# Tuning a nanobody against an AraC/XylS-type domain

The target was an AraC/XylS-type helix-turn-helix domain-containing protein from Leptolyngbyaceae, possibly represented here by just one domain. The site spanned several helices and adjoining loops, mixing nonpolar and polar side chains.

Target sequence: MQSSLNHIHEALDADLKLADLAAIAGLSPFHLSHQFKQAMGVALYQYVLQQRVERAKQLLQQTNHAIVEIALLCGFNSHSHLSKQFRQATGTTPSAYRAIVQ

Starting nanobody: EVQLVESGGGLVQPGGSLRLSCTASGMPFINLQMGWYRQAPGNQRELAATIGIFGTLKYADSVKGRFTISRDKNTVYLQMNSLKPEDTAVYYCHLIVLTLRLSLRRYWGQGTQVTVSS

Computed backbone of the complex, before any changes:
């Protein structure tokens, strides 16, 4: 139950932020998503995740911050959230990545 | 934190040209819109020109055909041609971003004076 509620809150937060972006652009959320993908080559949420992972790579290389701290600095909800997204994007864990680049 | 560095203002004769620039730097963000607003003494701050993430351009009617806005990554430029005394104002860089935490934030530059007089 708690895990399902967390997913619902994350989805609602994302939808609300998309509506705010659409309002600034003068578009419906559907048109914003479409225009973003056409212009950027990826969906908006994928673009945000890519930017979060790239920032995490920088912090892993340049600092000794704990992984949980890096997750929060990059906009991830938790250590686990960062680790999942980082592995999906890079094929390895944040800790393993740090061991290689430091 | 996001920082805006403006340049390019100054004094120019009527009919002259100036080019303003503004560079956004700082923590990672998604640049949604950049642009320029201006404020003459005694007036409210008004839009001059903006450029959005999809290349959407917006100009005040009073500057159409004379001002051209463009963007290169996180730097916005305002080419101001055929300047008139009525263009005299402080020009403020304006930035709207989406942060990595999915929050919308607005930033204003400190302003650069443009003066058009004989």
């Amino acid at each position: 139950m708690q895990s399902s509620l967390n997913h619902i809150h994350e989805a609602l937060d994302a939808d609300l932020k998309l509506a705010d972006l659409a309002a600034i652009a003068g578009l419906s959320p559907f048109h914003l998503s479409h225009q973003f993908k056409q212009a950027m080559g990826v969906a908006l949420y994928q673009y945000v995740l890519q930017q979060r992972v790239e920032r995490a790579k920088q912090l892993l290389q340049q600092t000794n911050h704990a992984i949980v701290e890096i997750a929060l600095l990059c906009g991830f909800n938790s250590h686990s959230h960062l680790s999942k997204q980082f592995r999906q994007a890079t094929g390895t864990t944040p800790s393993a990545y740090r061991a290689i680049v430091q | 934190e996001v920082q805006l560095v403006e340049s390019g203002g100054g004094l120019v004769q009527p009919g002259g040209s100036l080019r303003l620039s503004c560079t956004a730097s700082g923590m990672p963000f998604i640049n949604l819109q950049m642009g320029w607003y201006r404020q003459a003494p005694g007036n409210q701050r008004e839009l001059a020109a903006t450029i959005g993430i999809f290349g959407t351009l917006k100009y005040a009617d009073s500057v159409k055909g004379r001002f051209t806005i463009s963007r290169d990554k996180n730097t916005v430029y305002l080419q101001m041609n055929s300047l008139k005394p009525e263009d005299t104002a402080v020009y403020y860089c304006h930035l709207i971003v989406l942060t990595l935490r999915l929050s919308l934030r607005r930033y204003w530059g400190q302003g650069t004076q443009v003066t058009v007089s004989s």

Numbering runs sequentially along each chain, without an antibody scheme. None of these nanobodies was made or assayed; all structures and outcomes were computed. Each step mutated the current lead, the best design up to then.

## Step 1: L32G/R101M

The nanobody's Leu32, in CDR1, rested against target Leu21, and Arg101, in CDR3, against target Gly75. L32G/R101M underperformed the start in silico and had no reliable pose. Losing leucine's nonpolar bulk may have hurt, but either mutation could be responsible.

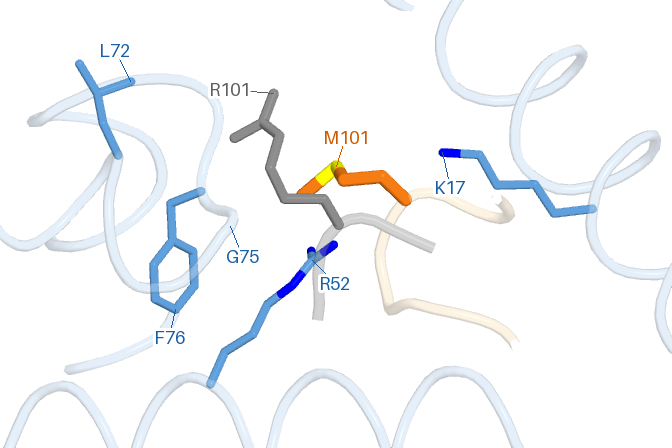
R101M laid onto the earlier pose near target Arg52 and Gly75, with the old side chain gray, the new one orange and target residues blue. Dashes in these pictures mark polar contacts in a single prediction; the text follows the consensus of the predictions, so the two can differ.

## Step 2: L32I

L32I swapped the same leucine, beside target Leu21, for its isomer. Predicted binding was stronger, making this the current lead. Ile32 kept that contact, while the nanobody's Leu98 reached target Leu44 and Leu102 reached target Asp13. Different branching may have subtly reseated the loops.

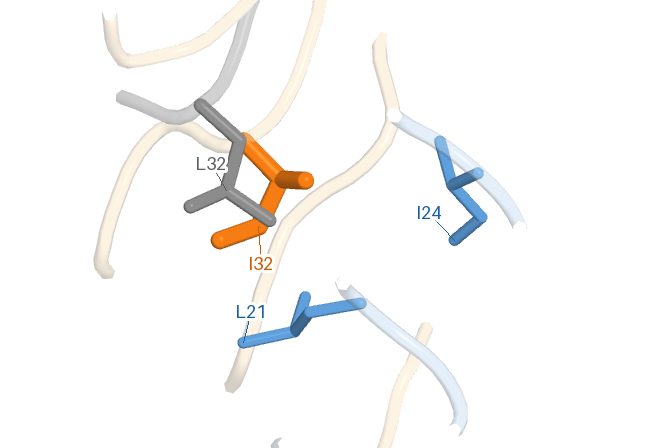
L32I beside target Leu21 and Ile24.

## Step 3: F54M/S103Y/L104Y

CDR2's Phe54 lay against target Leu32, Gln35, Phe36 and Ala39. In CDR3, Ser103 grazed target Lys17, and Leu104 met target Asp20 and Ile24. F54M/S103Y/L104Y scored far below the lead. The pose shifted, Met54 lost target Phe36 and Ala39, and both tyrosines only skimmed the surface. Poorer packing at either 54 or 104 could explain this.

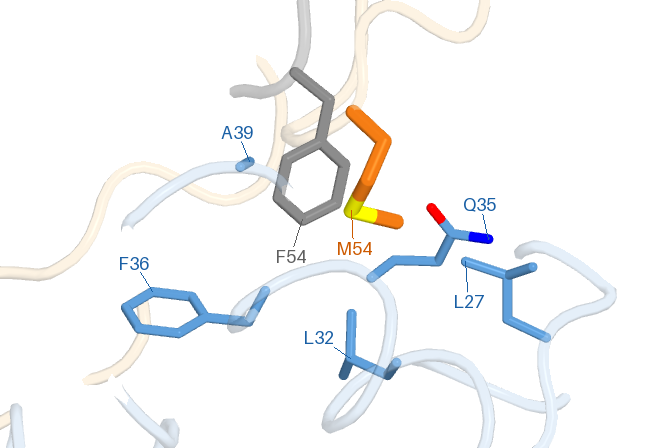
F54M among target Leu32, Gln35, Phe36 and Ala39.

## Step 4: L98D

L98D changed a CDR3 leucine that touched target Lys17 and Leu44. Predicted binding was much weaker, and no dependable pose emerged. Even with a lysine nearby, shedding water from a carboxylate was probably too costly on this largely nonpolar patch.

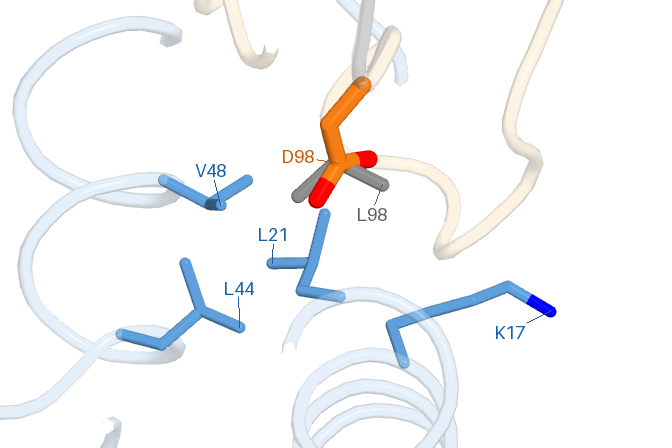
L98D laid onto the earlier pose near target Lys17, Leu21 and Leu44.

## Step 5: F54N

F54N replaced the ring nestled among target Leu32, Gln35, Phe36 and Ala39. The mutation was computed to be unfavorable. Asn54 retained only Gln35, and the nanobody shifted, its Ile32 leaving target Leu21. A small polar amide probably could not replace the ring's broad hydrophobic surface.

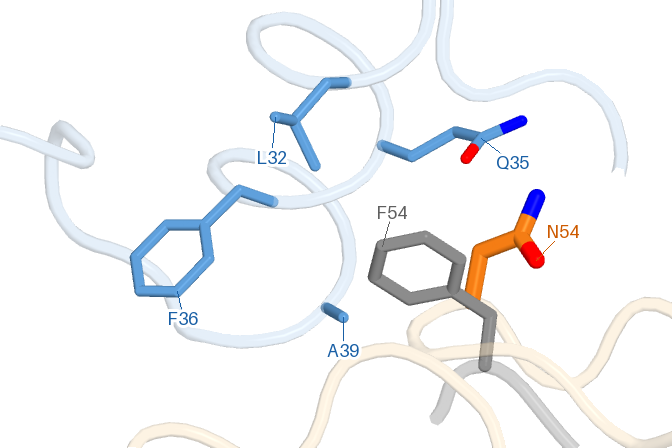
F54N with target Leu32, Gln35, Phe36 and Ala39.

## Step 6: L100Q/R101S

CDR3's Leu100 leaned on target Gln51 and Arg52, making a backbone hydrogen bond to the latter. Its neighbor Arg101 touched target Gly75 and hydrogen-bonded to target Leu72's backbone. L100Q/R101S underperformed badly in silico, leaving the pose uncertain. The pair may have sacrificed both nonpolar packing and reach.

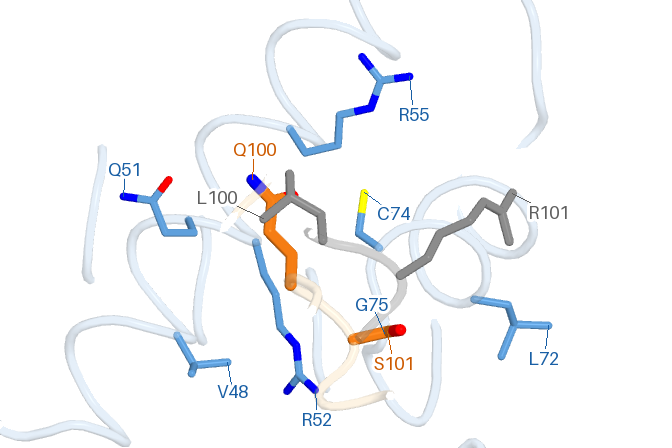
L100Q/R101S near target Gln51, Arg52, Leu72 and Gly75.

## Step 7: G52A/L102W

CDR2's Gly52 had no stable contact, while CDR3's Leu102 touched target Glu10, Asp13, Ala14, Lys17 and Val48. G52A/L102W outperformed the lead in silico and replaced it.

Ala52 met target Ala25. Trp102 added target Leu44 and Tyr45 and hydrogen-bonded to target Glu10. The nanobody's Gln33 and Thr56 also bonded to the target backbone at Ile24 and Ala25, respectively. Both larger side chains plausibly filled spare room, though their contributions were not separated.

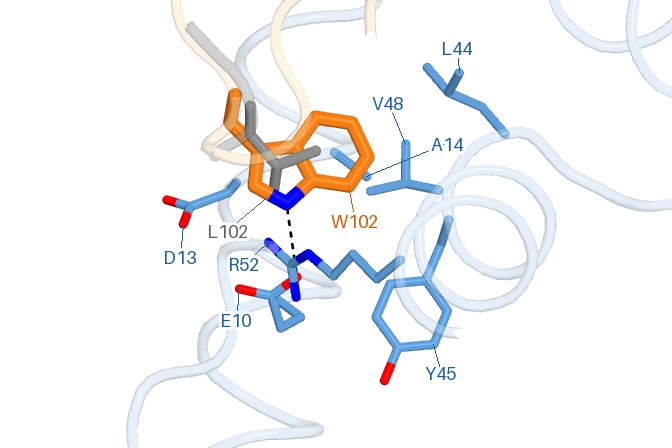
L102W among target Glu10, Leu44, Tyr45 and Val48.

## Step 8: P28I/F29L/L57I

CDR1's Pro28 touched target Arg55; neither Phe29 nor CDR2's Leu57 had a consistent partner. P28I/F29L/L57I scored above the lead and was carried forward. Leu29 settled against target Val48 and Gln51, while Ile28 and Ile57 made no lasting contact. The nanobody's Ile30 also gained target Phe36. Removing proline may have let CDR1 rearrange, but no mutation was isolated.

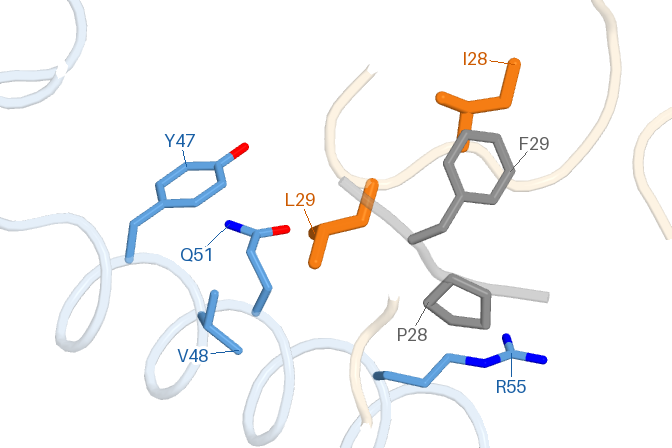
P28I/F29L near target Val48, Gln51 and Arg55.

## Step 9: I32L/R105G

The nanobody's Ile32 now touched target Leu21 and Ile24, and CDR3's Arg105 had no regular contact. With I32L/R105G, predicted binding was stronger, giving a new lead. The restored Leu32 kept only Ile24, Gly105 stayed clear, and Trp102 gained target Leu21. Glycine may have helped CDR3 settle, or the preferred isomer at 32 may have changed with its surroundings.

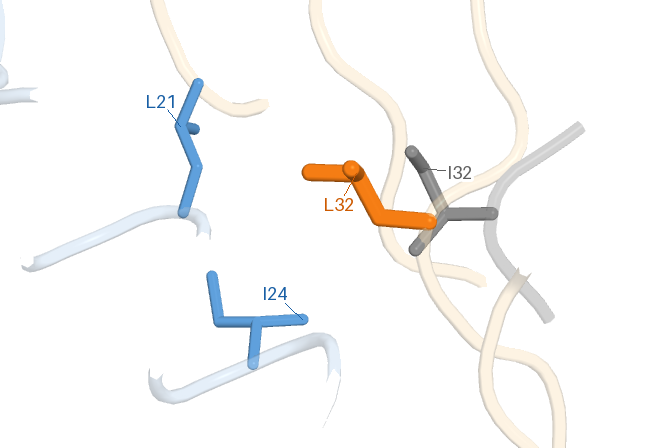
I32L beside target Leu21 and Ile24.

## Step 10: I96T/L100I/R101F

In CDR3, Ile96 touched target Ile24, Leu100 lay along target Gln51, Arg52 and Arg55, and Arg101 brushed target Arg52, Leu72 and Gly75. I96T/L100I/R101F scored about level with the lead, which stayed. Thr96 preserved its contact, Ile100 lost Gln51 but kept the backbone bond, and Phe101 met target Leu73 and Gly75. Small gains and losses may have canceled.

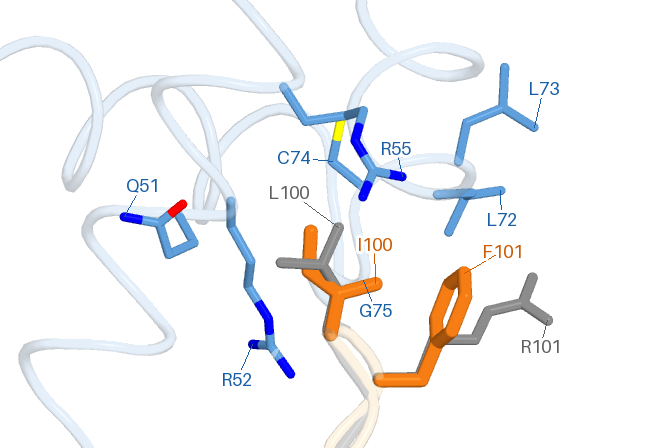
L100I/R101F near target Arg52, Arg55, Leu73 and Gly75.

## Step 11: R101G

R101G removed the side chain skimming target Arg52, Leu72 and Gly75. It was computed to be unfavorable. Gly101 still grazed Arg52 and Gly75, so contacts explained little. Glycine's flexibility may have loosened the loop between Leu100 and Trp102.

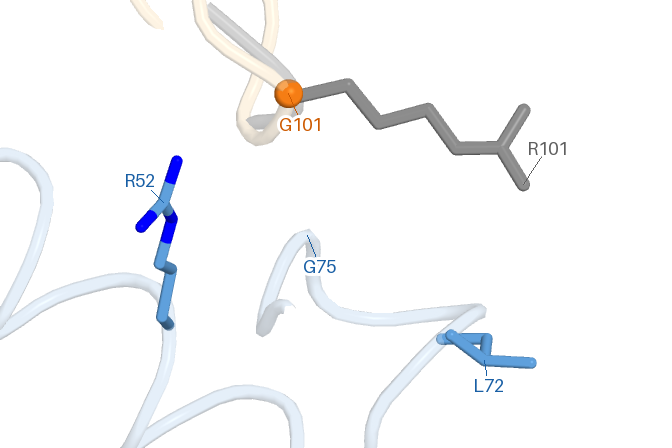
R101G near target Arg52, Leu72 and Gly75.

## Step 12: I30W/R101H/R106G

The nanobody's Ile30 sat against target Phe36 and Tyr47, Arg101 made only glancing contacts, and Arg106 had no persistent ones. I30W/R101H/R106G scored far below the lead. Trp30 kept Phe36 and traded Tyr47 for target Leu32 and Leu44, while His101 hydrogen-bonded to target Leu72's backbone. Gly106 stayed unengaged. These contacts did not explain the drop, though tryptophan may have crowded CDR1.

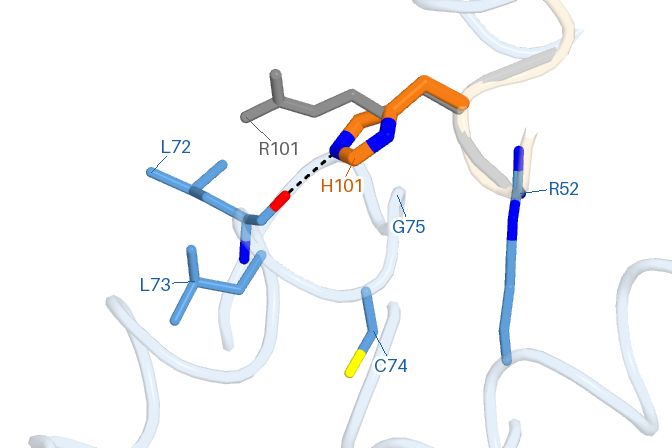
R101H near target Leu72 and Gly75.

## Step 13: L104F

L104F enlarged the CDR3 leucine lying against target Leu16 and Ile24. Predicted binding was weaker. Phe104 touched target Asp20, Leu21 and Ile24, but Trp102 lost both its packing and its hydrogen bond with target Leu16. The ring seemed to gain contacts at its neighbor's expense.

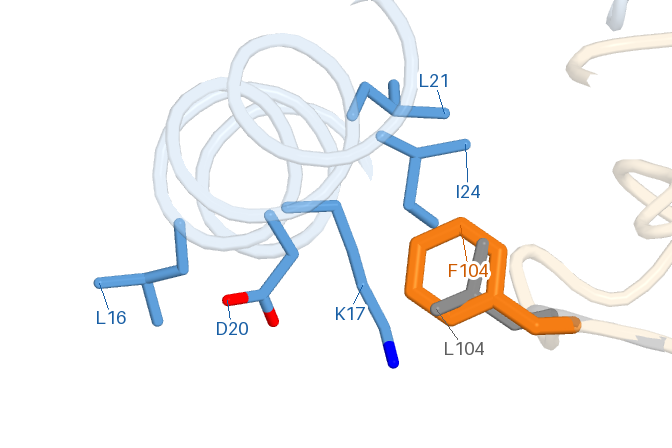
L104F among target Leu16, Asp20, Leu21 and Ile24.

## Step 14: L29G/I30V/Q33T

In CDR1, Leu29 covered target Tyr47, Val48 and Gln51, Ile30 met target Phe36 and Tyr47, and Gln33 bonded to target Ile24's backbone. L29G/I30V/Q33T underperformed heavily in silico. Gly29 disengaged, Val30 kept only Tyr47, and Thr33 lacked the hydrogen bond. Shortening all three likely left CDR1 with too little reach.

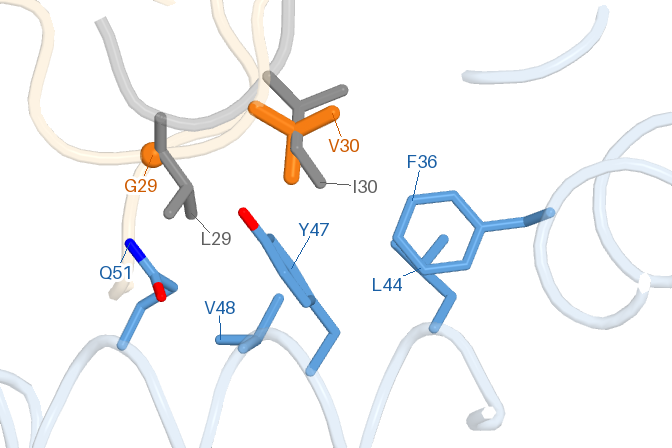
L29G/I30V near target Phe36, Tyr47, Val48 and Gln51.

## Step 15: L29S/W102L/G105R

The nanobody's Leu29 lay on target Tyr47, Val48 and Gln51, and Gly105 was free of the interface. Trp102 spanned target Leu16, Leu21, Leu44, Tyr45 and Val48. L29S/W102L/G105R scored below the lead. Neither Ser29 nor Arg105 held a contact, and Leu102 reached only Tyr45 and Val48. Reduced hydrophobic coverage was a likely cause.

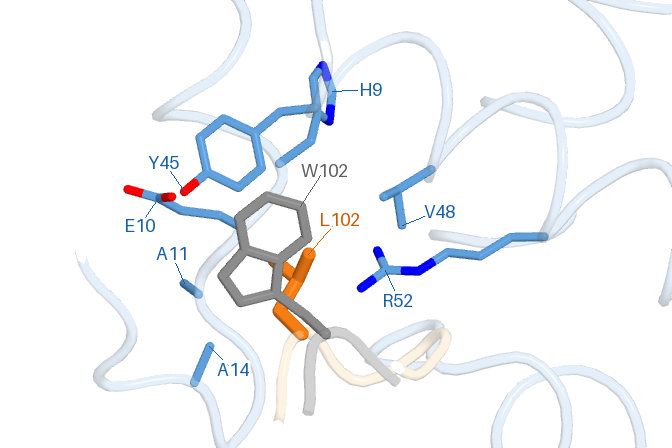
W102L near target Tyr45 and Val48.

## Step 16: A52N/T56I/W102L

CDR2's Ala52 touched target Ala25, while Thr56 bonded to that residue's backbone and met target Gly26. Trp102 held its broad patch. A52N/T56I/W102L was computed to be strongly unfavorable, with no trustworthy pose. Asparagine may have been too bulky, isoleucine lacks threonine's hydroxyl, and leucine offers less surface than tryptophan; any could have contributed.

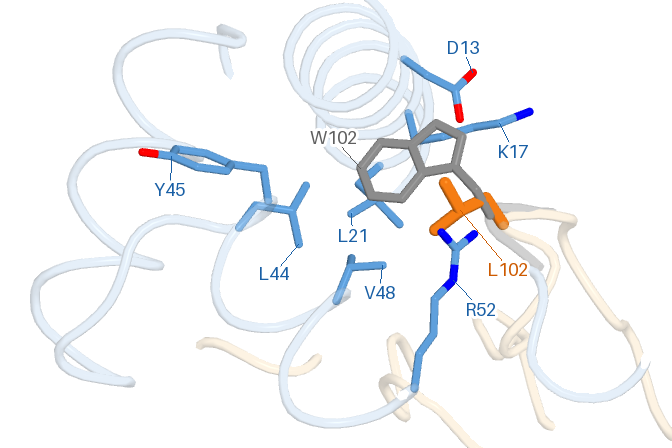
W102L near target Leu21, Leu44, Tyr45 and Val48.

## Step 17: Q33I/L100W

The nanobody's Gln33 hydrogen-bonded to target Ile24's backbone, and Leu100 lined target Gln51, Arg52 and Arg55. Predicted binding for Q33I/L100W was far weaker. Ile33 still touched Ile24 but without the bond, Trp100 kept only Arg55, and Thr56 let go of target Ala25 and Gly26. Extra hydrophobic bulk apparently could not make up for lost hydrogen bonds and fit.

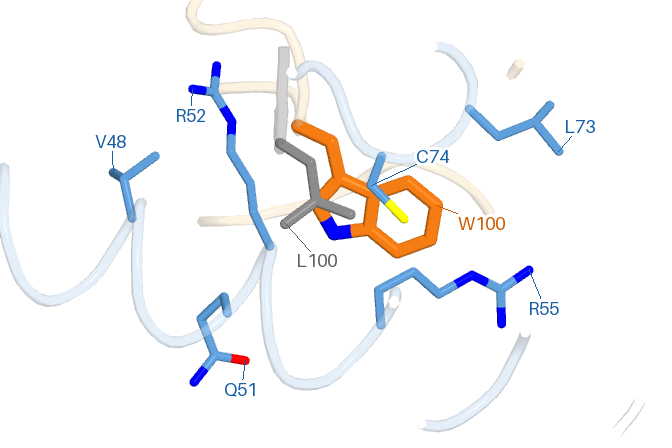
L100W near target Gln51, Arg52 and Arg55.

## Step 18: F54W/L104Y

The nanobody's Phe54 contacted target Leu27, Leu32, Gln35, Phe36 and Ala39, and Leu104 met target Leu16 and Ile24. F54W/L104Y scored far below the lead. Trp54 lost Leu27, Tyr104 lost Leu16, and Trp102's hydrogen bond to Leu16 disappeared. As in step 13, a ring at 104 may have disturbed CDR3, though Trp54 could share the blame.

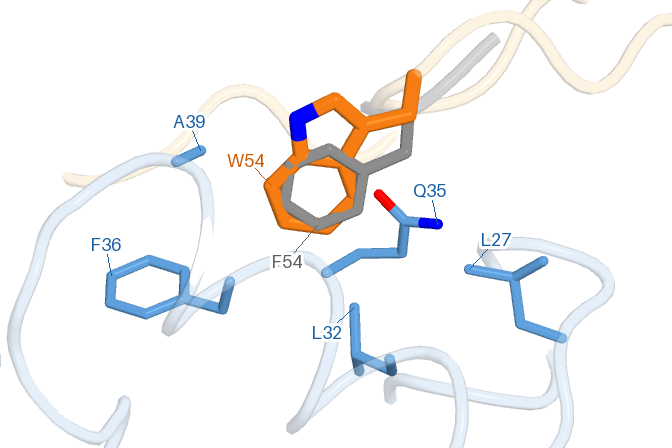
F54W among target Leu27, Leu32, Gln35, Phe36 and Ala39.

## What this target wants

The best design came from step 9 and carried P28I/F29L/G52A/L57I/L102W/R105G. It scored far above the start, with a confidently modelled interface.

Final nanobody: EVQLVESGGGLVQPGGSLRLSCTASGMILINLQMGWYRQAPGNQRELAATIAIFGTIKYADSVKGRFTISRDKNTVYLQMNSLKPEDTAVYYCHLIVLTLRWSLGRYWGQGTQVTVSS

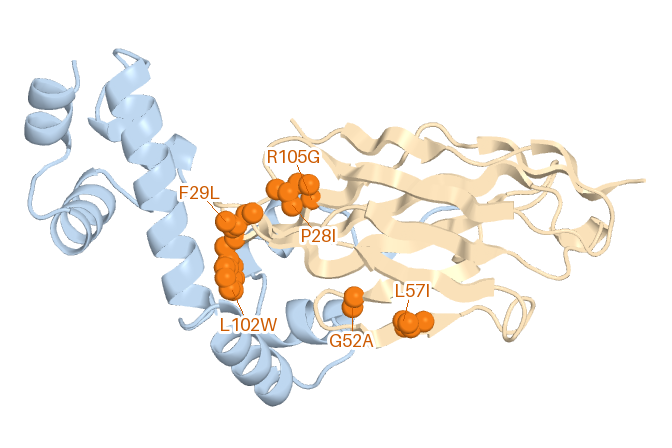
The final complex, with the target pale blue, the nanobody pale orange and side chains that differ from the start as orange spheres.

The predictions favored closely fitted nonpolar side chains. On the nanobody, Phe54 covered the patch around target Phe36, Trp102 stretched from target Leu16 to Val48, and Leu29 and Ile30 flanked target Tyr47. Aliphatic residues at nanobody positions 32, 98 and 104 suited the surface around target Leu21 and Ile24, and Leu100 suited target Gln51, Arg52 and Arg55. The nanobody's Gln33 and Thr56 added hydrogen bonds to the target backbone, with little Ala52 beside target Ala25.

Single mutations argued against aspartate at nanobody position 98, asparagine at 54, glycine at 101 and phenylalanine at 104. Combined mutations suggested, less firmly, avoiding tryptophan at 30, 54 or 100, smaller residues at 29 or 102, and loss of the polar groups at 33 and 56.